# Antibody Fv variants against the S4 domain of tyrosine–tRNA ligase

The target is the S4 RNA-binding domain of tyrosine–tRNA ligase from *Mesomycoplasma hyopneumoniae*.

Target sequence: FNANQIIDLGIFKSKRELNEFISHKALEINGSKISNIGDITEELKDKSNLFLLRKGKKYFFIIELI

Starting Fv, numbered sequentially along each chain: VH: EVQLVESGGGLVQPGGSLRLSCAASEITSRKYAMRWVRQAPGKGLEWVSDIYTSTYTPYADSVKGRFSISRDNSKNTMYLQMSDLRAEDTAVYYCARIRFFPSYYMDVWGQGTTVTVSS VL: DIQMTQSPASLSASVGDRVTISCQASQDIDDFLNWYQHKPGRAPKLLIFDASNLQTGVPSRFSGSGSGTHFTLTISSLQPEDIATYYCLQIELFRVTFGGGTKVEIK

The predicted pose of the binder on its target:
């Protein structure tokens, strides 16, 4: 799993936008604020292909990785 | 239109176990989250637990370690396994579906099932 | 966790009265607050989402306002069918917390 898979979901307009949300602590994965790209890998354990992504305060996505 | 029906309530002794079910009337995508909310006699509504994914299931501190939320999408059913029940767990238990669009709120609730913990 | 303090605990008012219910959060929750109506023997019902947005099918006499830590639910002209307990709910954190409720009765 890597950041490009998140970009491919179409939730962010660009890698720049994704990085801006991370730098402002405006991205959550499974209720945990993400401080860097590596935190995403830690939140996504081998047992789960589903996760809750919160983009900012009001946008929520349940994401299934294929 | 989705309807939710809780079942599995009843009378149980302290320390006992009970499993509540919340059946949906039609297929609910596993992309919806589900919630348990309870109301003790003469008290207000209290959040119990959510299931967002199989690995993200937050619990209220009062039930953590004793209750386990799960769901079986093939049966359109959510469960609350309650263990080590105490008198303070006596309540009407409601299930609710969490909607994420246009905003975050519970859009469908069941009518509730009653759990009574009494010696 | 975020504590929600709701007041009054109960009130009685006449049909046609303006009723205001208050809710205070222990920390800034922006506009992440919903209002629910709960009638005995029935499922709770969403009235207001995100502090001020009226849910589809809810009468226009209901309105919500506030942001930050102070919120109000207003019924502009109380009707007999509005007898219920009203709850605010913070949704800033996924560990959501309800206010204590306000029981509304008709005199």
């Amino acid at each position: 799993f890597n950041a490009n898979q998140i970009i491919d979901l179409g939730i962010f307009k660009s890698k720049r936008e994704l990085n801006e949300f991370i730098s402002h602590k405006a991205l959550e994965i499974n209720g945990s604020k993400i401080s860097n790209i590596g935190d995403i890998t830690e939140e996504l354990k081998d047992k789960s292909n589903l996760f809750l992504l919160r983009k900012g305060k009001k946008y929520f996505f349940i994401i299934e990785l294929i | 239109e989705v309807q939710l029906v809780e079942s599995g309530g009843g009378l149980v002794q302290p320390g006992g176990s009970l499993r509540l079910s919340c059946a949906a009337s039609e297929i609910t995508s596993r992309k919806y989250a589900m919630r348990w909310v309870r109301q003790a006699p003469g008290k207000g509504l209290e959040w119990v637990s959510d299931i967002y994914t199989s690995t993200y299931t937050p619990y209220a501190d009062s039930v953590k370690g004793r209750f386990s939320i799960s769901r079986d999408n093939s049966k359109n059913t959510m469960y609350l396994q309650m263990s080590d029940l105490r008198a303070e767990d006596t309540a009407v238990y409601y299930c609710a579906r969490i909607r994420f669009f246009p905003s975050y709120y519970m859009d469908v609730w069941g009518q509730g099932t009653t759990v009574t913990v009494s010696s | 966790d975020i504590q929600m303090t709701q007041s009054p605990a109960s009130l009685s008012a006449s049909v046609g009265d303006r009723v205001t219910i208050s809710c205070q959060a222990s920390q800034d929750i922006d506009d992440f607050l919903n209002w629910y109506q709960h009638k005995p023997g029935r499922a709770p019902k969403l009235l207001i989402f995100d502090a001020s947005n009226l849910q589809t099918g809810v009468p226009s006499r209901f309105s919500g306002s506030g942001s930050g830590t102070h919120f109000t639910l207003t019924i502009s002209s109380l009707q007999p069918e509005d007898i219920a307990t009203y709850y605010c709910l913070q949704i800033e954190l996924f560990r959501v917390t309800f206010g204590g409720g306000t029981k509304v009765e008709i005199k």

All structures and binding outcomes here are computational predictions, and none has been measured.

## CDR-H2 and the surrounding loops

The first variant combines H:Thr55Asp in CDR-H2 with L:Phe32Tyr in CDR-L1 (H: and L: mark the binder's heavy and light chains; target residues have no prefix). The starting design has no reliable placement on the target, so neither old residue has a known partner. The pair is predicted to be deleterious and is dropped. Adding a carboxylate and a hydroxyl leaves the placement just as uncertain.

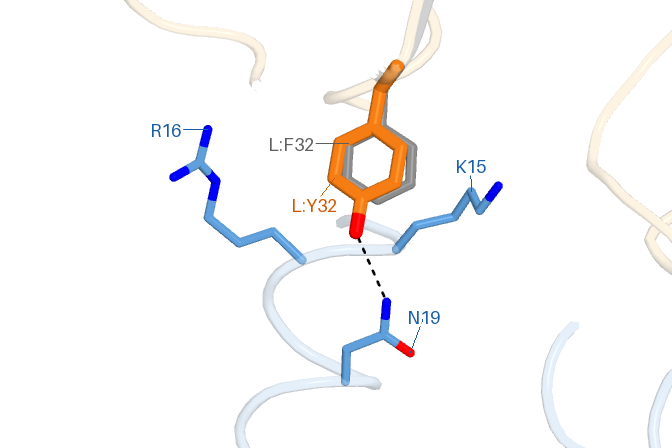
L:Phe32Tyr with target Lys15, Arg16 and Asn19, the old binder superposed on the new pose; in close-ups the old side chain is gray, the new one orange and the target blue. Each close-up shows one of several predicted models, with close polar atoms joined by dashes; only those that persist from model to model count as bonds in the text.

H:Tyr56Trp, H:Phe100Ile and L:Asp50Gly alter CDR-H2, CDR-H3 and CDR-L2, again at residues without assigned contacts. By the model, this variant is less likely to bind than the start. It enlarges one ring, removes another and deletes an acid, but yields no dependable complex to explain the loss.

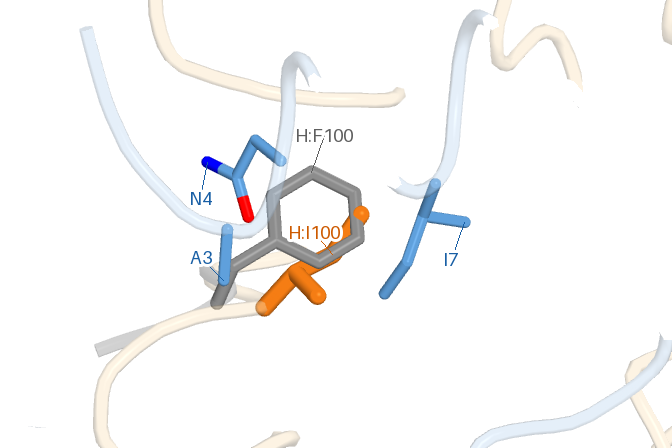
H:Phe100Ile with target Ala3, Asn4 and Ile7, the old binder superposed on the new pose.

H:Tyr32Phe and H:Phe100Tyr take a hydroxyl from CDR-H1 and add one to CDR-H3, on rings whose partners are unknown. The result is a predicted loss. Both positions stay aromatic, and the binding mode stays unresolved.

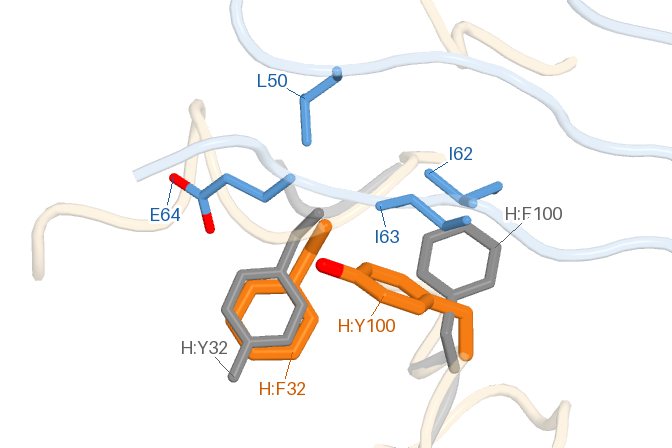
H:Phe100Tyr and H:Tyr32Phe with target Leu50, Ile62, Ile63 and Glu64.

H:Tyr52Glu and H:Tyr56Arg put opposite charges in place of two CDR-H2 tyrosines with no established contacts. Together they are predicted to diminish binding. No credible pose emerges, though giving up aromatic surface for groups that are costly to bury may contribute.

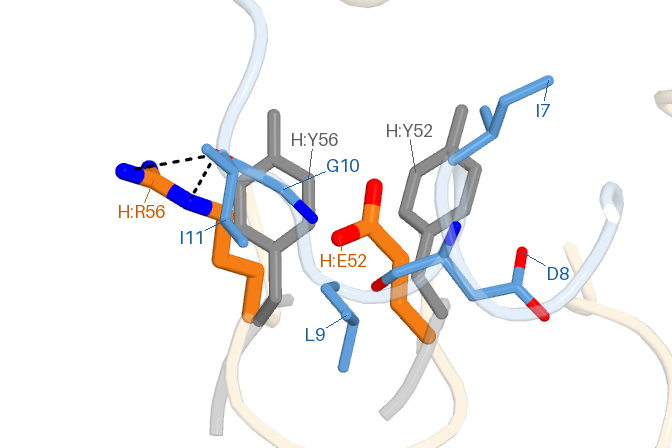
H:Tyr56Arg and H:Tyr52Glu with target Ile7, Asp8, Leu9, Gly10 and Ile11, the old binder superposed on the new pose.

The next variant carries H:Arg30Gly in CDR-H1, L:Asp31Pro in CDR-L1 and L:Phe94Trp in CDR-L3, none at a residue with a defined partner. The set is predicted to be deleterious. Glycine loosens a backbone and proline restricts it, but with the Fv still unplaced these effects cannot be separated from the lost charges or the larger ring.

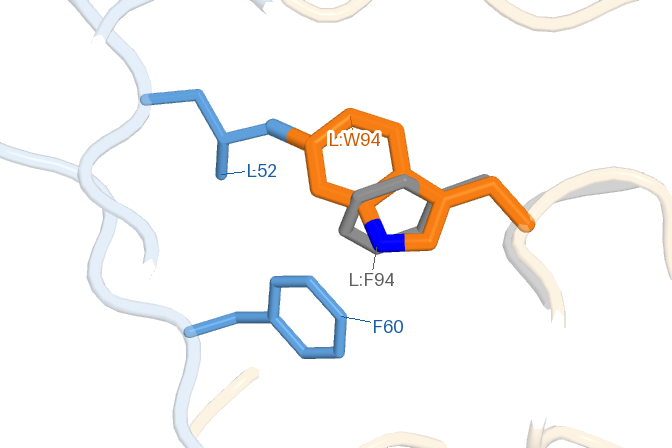
L:Phe94Trp with target Leu52 and Phe60, the old binder superposed on the new pose.

## CDR-L1 and CDR-L2

L:Phe32Tyr returns alongside L:Asp50Arg, a charge reversal in CDR-L2; what the old residues touch is undetermined. This pair is predicted to be neutral, and the starting design is kept. Since the variant also lacks a trustworthy pose, the result says little about which charge would suit a formed interface.

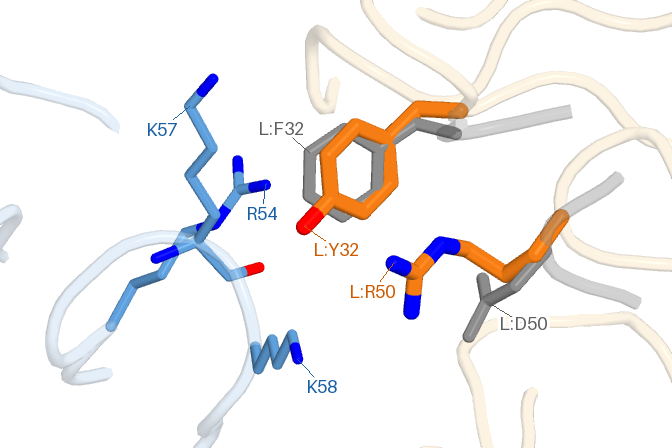
L:Phe32Tyr and L:Asp50Arg with target Arg54, Lys57 and Lys58.

L:Asp31Tyr alone replaces a CDR-L1 acid of unknown role with a large neutral ring. The variant is less likely to bind, by the model. The loss belongs to this swap and suggests that aspartate is the better fit, although no reliable contacts show why.

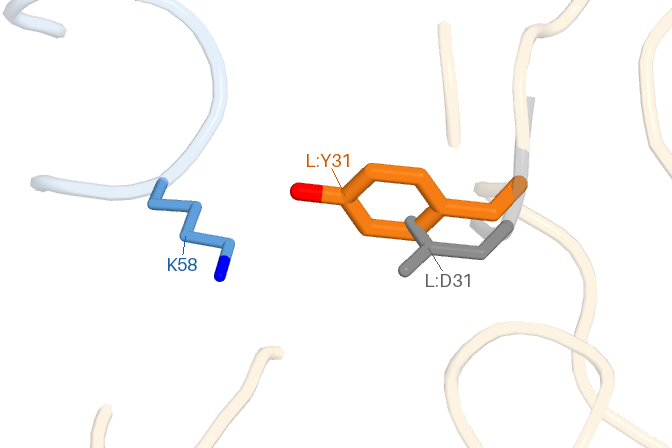
L:Asp31Tyr with target Lys58.

## Around H:Tyr56

H:Thr53Ile, H:Thr55Asn and H:Tyr56Phe remove hydroxyls across CDR-H2, where no contacts can be assigned. The outcome is a predicted loss. The more hydrophobic loop finds no convincing site, and no individual swap can be blamed.

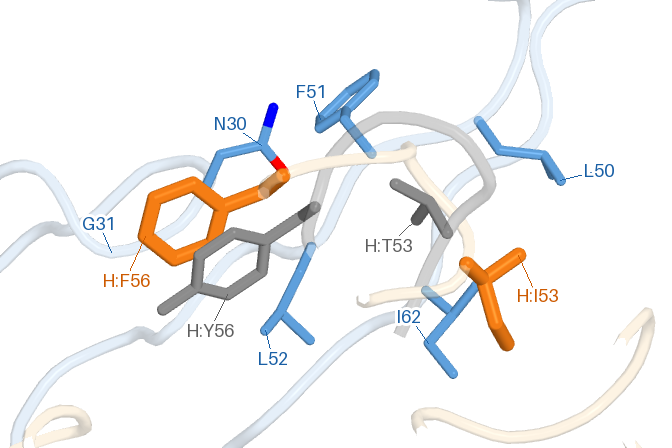
H:Thr53Ile and H:Tyr56Phe with target Asn30, Gly31, Leu50, Phe51, Leu52 and Ile62.

H:Tyr52Arg and H:Tyr56Trp come with L:Asp31Ser, all at residues whose partners are undefined. These swaps are predicted to diminish binding, so the starting design remains the best design so far. The Fv becomes more positive and CDR-H2 bulkier, but the complex is too uncertain to link either change to the result.

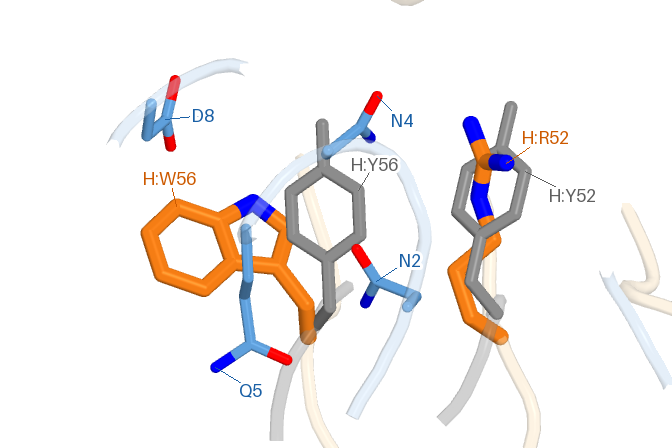
H:Tyr56Trp and H:Tyr52Arg with target Asn2, Asn4, Gln5 and Asp8, the old binder superposed on the new pose.

H:Tyr32Gln, H:Tyr56Phe and H:Tyr104Lys replace a tyrosine in each heavy-chain CDR, none with known contacts. This variant is more likely to bind, by the model, and becomes the best design so far. The Fv now has a defined position: H:Phe56 rests against Asn30 and Leu52, H:Gln32 only grazes Ile62, and H:Lys104 has no consistent partner. A nonpolar ring plausibly suits Leu52. However, H:Tyr56Phe was also part of an earlier predicted loss, so the credit goes to the combination, and all three swaps carry forward.

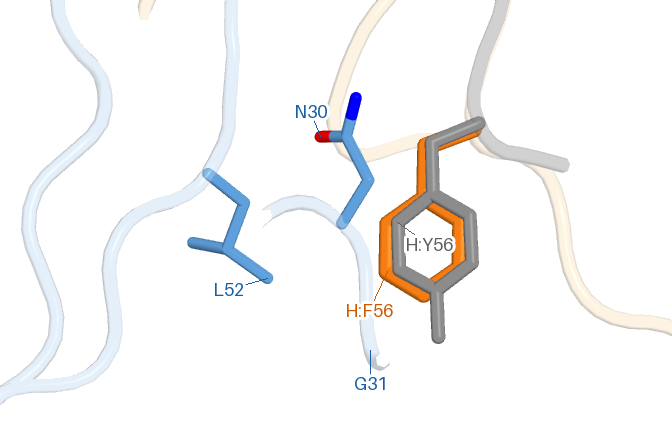
H:Tyr56Phe with target Asn30, Gly31 and Leu52.

## The light chain and target Lys57 and Lys58

L:Asp30Glu lengthens a CDR-L1 acid that forms a salt bridge with Lys57. Predicted binding is about unchanged, and the swap is not kept. Glutamate preserves the bridge, while H:Phe100 loses contact with Leu52 elsewhere. A flexible lysine can probably accommodate either acid.

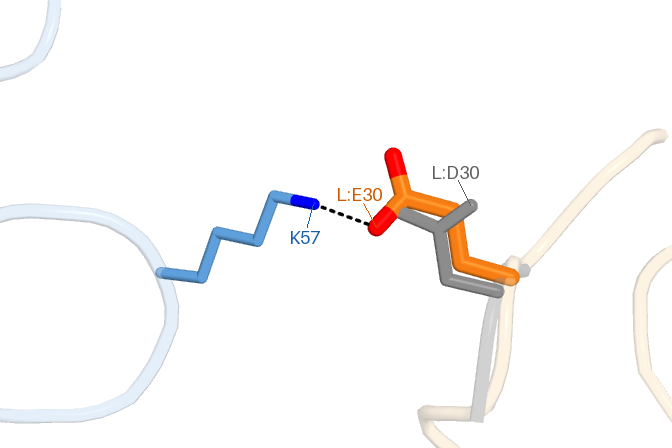
L:Asp30Glu with target Lys57.

H:Phe100Tyr and L:Asp31Tyr reappear with L:Phe32Arg. In the best design so far, H:Phe100 lies on Leu52, Phe60 and Ile62, L:Asp31 pairs with Lys58, and L:Phe32 leans against Lys57 and Lys58. The variant is far less likely to bind, by the model, and is discarded. It no longer docks reliably. Each swap offers a possible cause: a hydroxyl on a hydrophobic patch, a lost salt bridge, and a positive charge beside the lysines. Both tyrosine swaps also featured in earlier predicted losses.

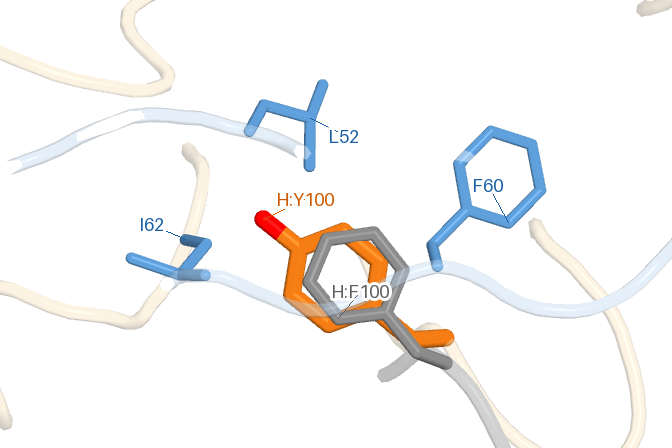
H:Phe100Tyr with target Leu52, Phe60 and Ile62.

L:Phe32Ala removes the ring lying against Lys57 and Lys58, while L:Glu92Pro replaces a CDR-L3 acid that just brushes Arg54. The pair gives a large predicted gain and is carried forward. L:Ala32 still touches Lys58, and L:Pro92 sits against Lys57. Other contacts appear as well: H:Arg30 hydrogen-bonds to Asn49, H:Lys31 forms a salt bridge with Glu64, and H:Ser103 meets Lys58. Less bulk in CDR-L1 and a stiffer CDR-L3 may let the whole Fv seat more closely, though this variant cannot apportion the gain.

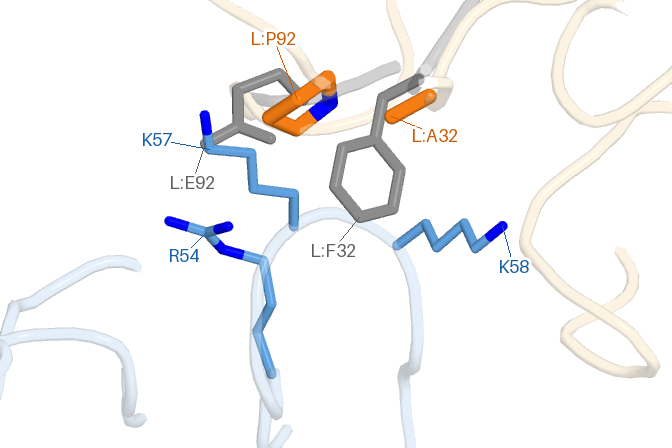
L:Phe32Ala and L:Glu92Pro with target Arg54, Lys57 and Lys58, the old binder superposed on the new pose.

L:Asp30Val removes the acid that lies along Lys57 and pairs with its charge, and L:Ile91Arg replaces a CDR-L3 side chain nestled against Lys58 and Phe60. The swaps are predicted to diminish binding sharply and are dropped. The pose becomes unreliable. Valine cannot keep the salt bridge as glutamate did, and arginine brings a positive charge to a hydrophobic contact beside a lysine; either could be responsible.

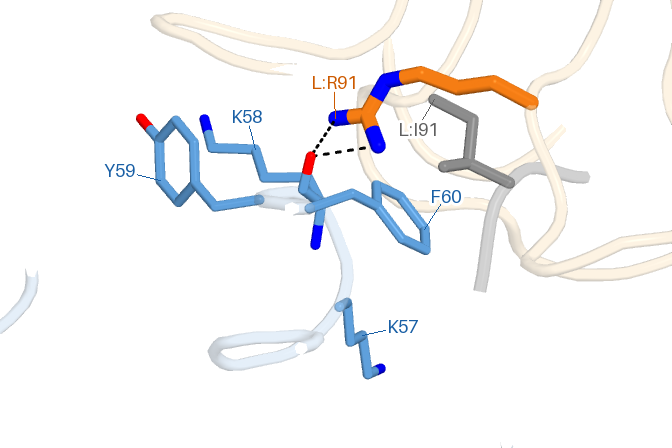
L:Ile91Arg with target Lys57, Lys58, Tyr59 and Phe60.

L:Leu93Ser changes a CDR-L3 residue that makes no lasting contact with the target. It is predicted to boost binding and joins the best design so far. Serine makes no lasting contact either, so the contacts do not explain the gain. A small polar residue may better suit this spot between L:Pro92 and L:Phe94.

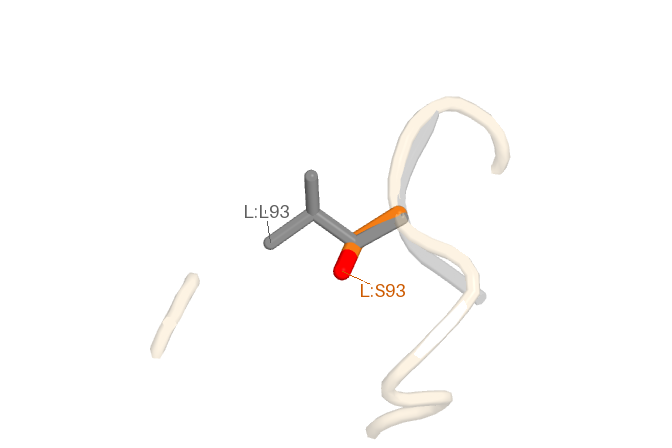
L:Leu93Ser, with no target residue near enough to draw.

## CDR-H1, CDR-H3 and the light-chain contacts

H:Arg30Asn, L:Asp28Asn and L:Ala32Pro are made together. H:Arg30 lies on Leu50 and pairs with Glu64, L:Asp28 holds Lys57 through a salt bridge and a backbone hydrogen bond, and L:Ala32 touches Lys57 and Lys58. The result is a large predicted loss, and none of the swaps is kept.

H:Asn30 retains only Leu50, L:Asn28 disengages, and L:Pro32 retains only Lys58. L:Asp31 moves its salt bridge from Lys58 to Arg54, L:Ile91 leaves Lys58, and H:Phe56 leaves Gly31, while H:Lys31 comes to rest against Glu64. Neutral amides cannot replace the charge pairs, and proline may distort CDR-L1, so several causes are plausible.

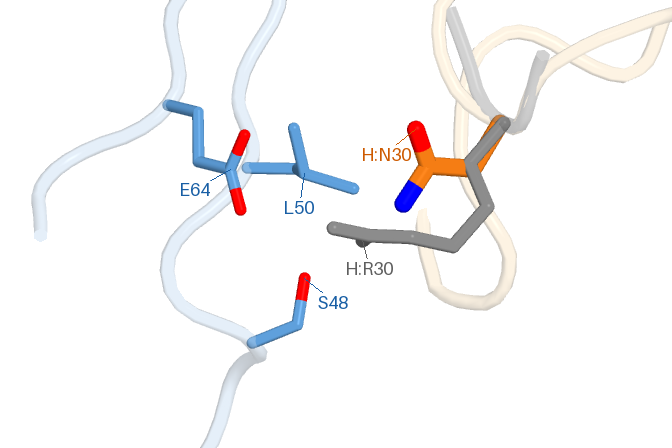
H:Arg30Asn with target Ser48, Leu50 and Glu64.

H:Phe100Met, H:Ser103Trp and H:Lys104Phe reshape CDR-H3. The old residues touch, respectively, the Leu52–Phe60–Ile62 patch, Lys58 and Phe60. The set is predicted to be deleterious and is not retained. H:Met100 keeps Phe60 and Ile62 but loses Leu52, H:Trp103 reaches Tyr59 as well as Lys58, and H:Phe104 stays on Phe60. L:Ala32 also loses Lys57. Methionine may cover the patch less well than a flat ring, or the added bulk may displace the light chain.

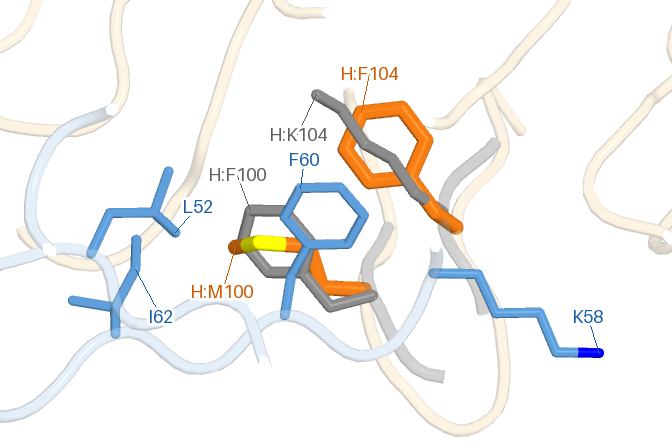
H:Phe100Met and H:Lys104Phe with target Leu52, Lys58, Phe60 and Ile62.

L:Pro92Asp puts an acid in place of the proline that rests on Lys57 and makes a backbone hydrogen bond with Arg54. By the model, the variant is far less likely to bind, and proline stays. L:Asp92 keeps the hydrogen bond and forms salt bridges with Arg54 and Lys57, and L:Phe94 gains contact with Arg54. However, L:Asp28 loses both its salt bridge and its hydrogen bond to Lys57, and H:Ser103 leaves Lys58. The new acid may compete for Lys57 while giving up proline's packing and rigidity. That reading fits the earlier predicted gain when glutamate was replaced here, although L:Phe32Ala accompanied that swap.

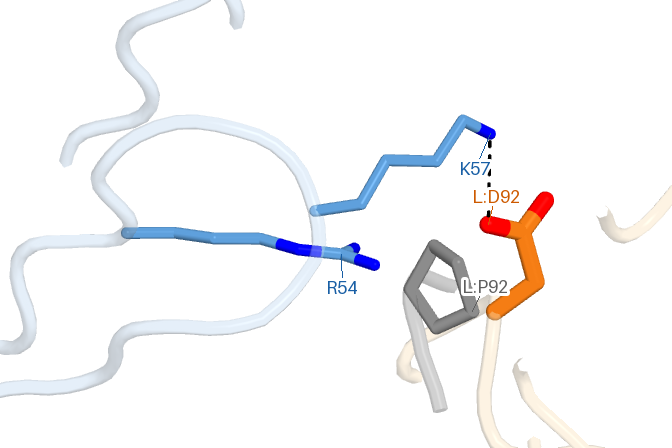
L:Pro92Asp with target Arg54 and Lys57.

## The interface as a whole

The best design overall carries H:Tyr32Gln, H:Tyr56Phe, H:Tyr104Lys, L:Phe32Ala, L:Glu92Pro and L:Leu93Ser. By the model it is far more likely to bind than the start, with moderate confidence in its interface.

Final Fv: VH: EVQLVESGGGLVQPGGSLRLSCAASEITSRKQAMRWVRQAPGKGLEWVSDIYTSTFTPYADSVKGRFSISRDNSKNTMYLQMSDLRAEDTAVYYCARIRFFPSKYMDVWGQGTTVTVSS VL: DIQMTQSPASLSASVGDRVTISCQASQDIDDALNWYQHKPGRAPKLLIFDASNLQTGVPSRFSGSGSGTHFTLTISSLQPEDIATYYCLQIPSFRVTFGGGTKVEIK

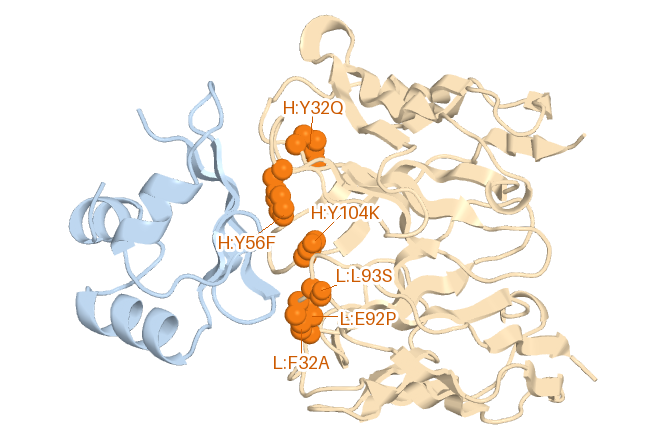
The final complex, with the target pale blue, the binder pale orange and side chains that differ from the start as orange spheres.

The predictions favor aromatic cover for the target's hydrophobic strand residues. H:Phe100 spans Leu52, Phe60 and Ile62, while H:Tyr52, H:Phe56 and L:Phe94 converge on Leu52, the latter two also reaching Gly31. L:Ile91 and H:Lys104 flank Phe60. At one edge, H:Thr53 meets Leu50 and Phe51, H:Lys31 meets Leu50 and Ile62, and the long, basic H:Arg30 lies on Leu50 and pairs with Glu64.

Around the target's lysines, the predictions favor acids in specific places: L:Asp28 and L:Asp30 for Lys57, with glutamate tolerated at L:30, and L:Asp31 and L:Asp50 for Lys58. Compact side chains fit among them, namely L:Ala32, L:Pro92 and H:Ser103, and serine is preferred to leucine at the noncontacting L:93.

The predictions disfavor variants that remove these charge pairs, put arginine at L:32 or L:91, or replace H:Phe100, including one that also adds bulky rings to CDR-H3. That evidence comes mostly from combined swaps. The single swap L:Pro92Asp adds a further caution: even beside a basic patch, new salt bridges can come with a large predicted loss when existing contacts are displaced.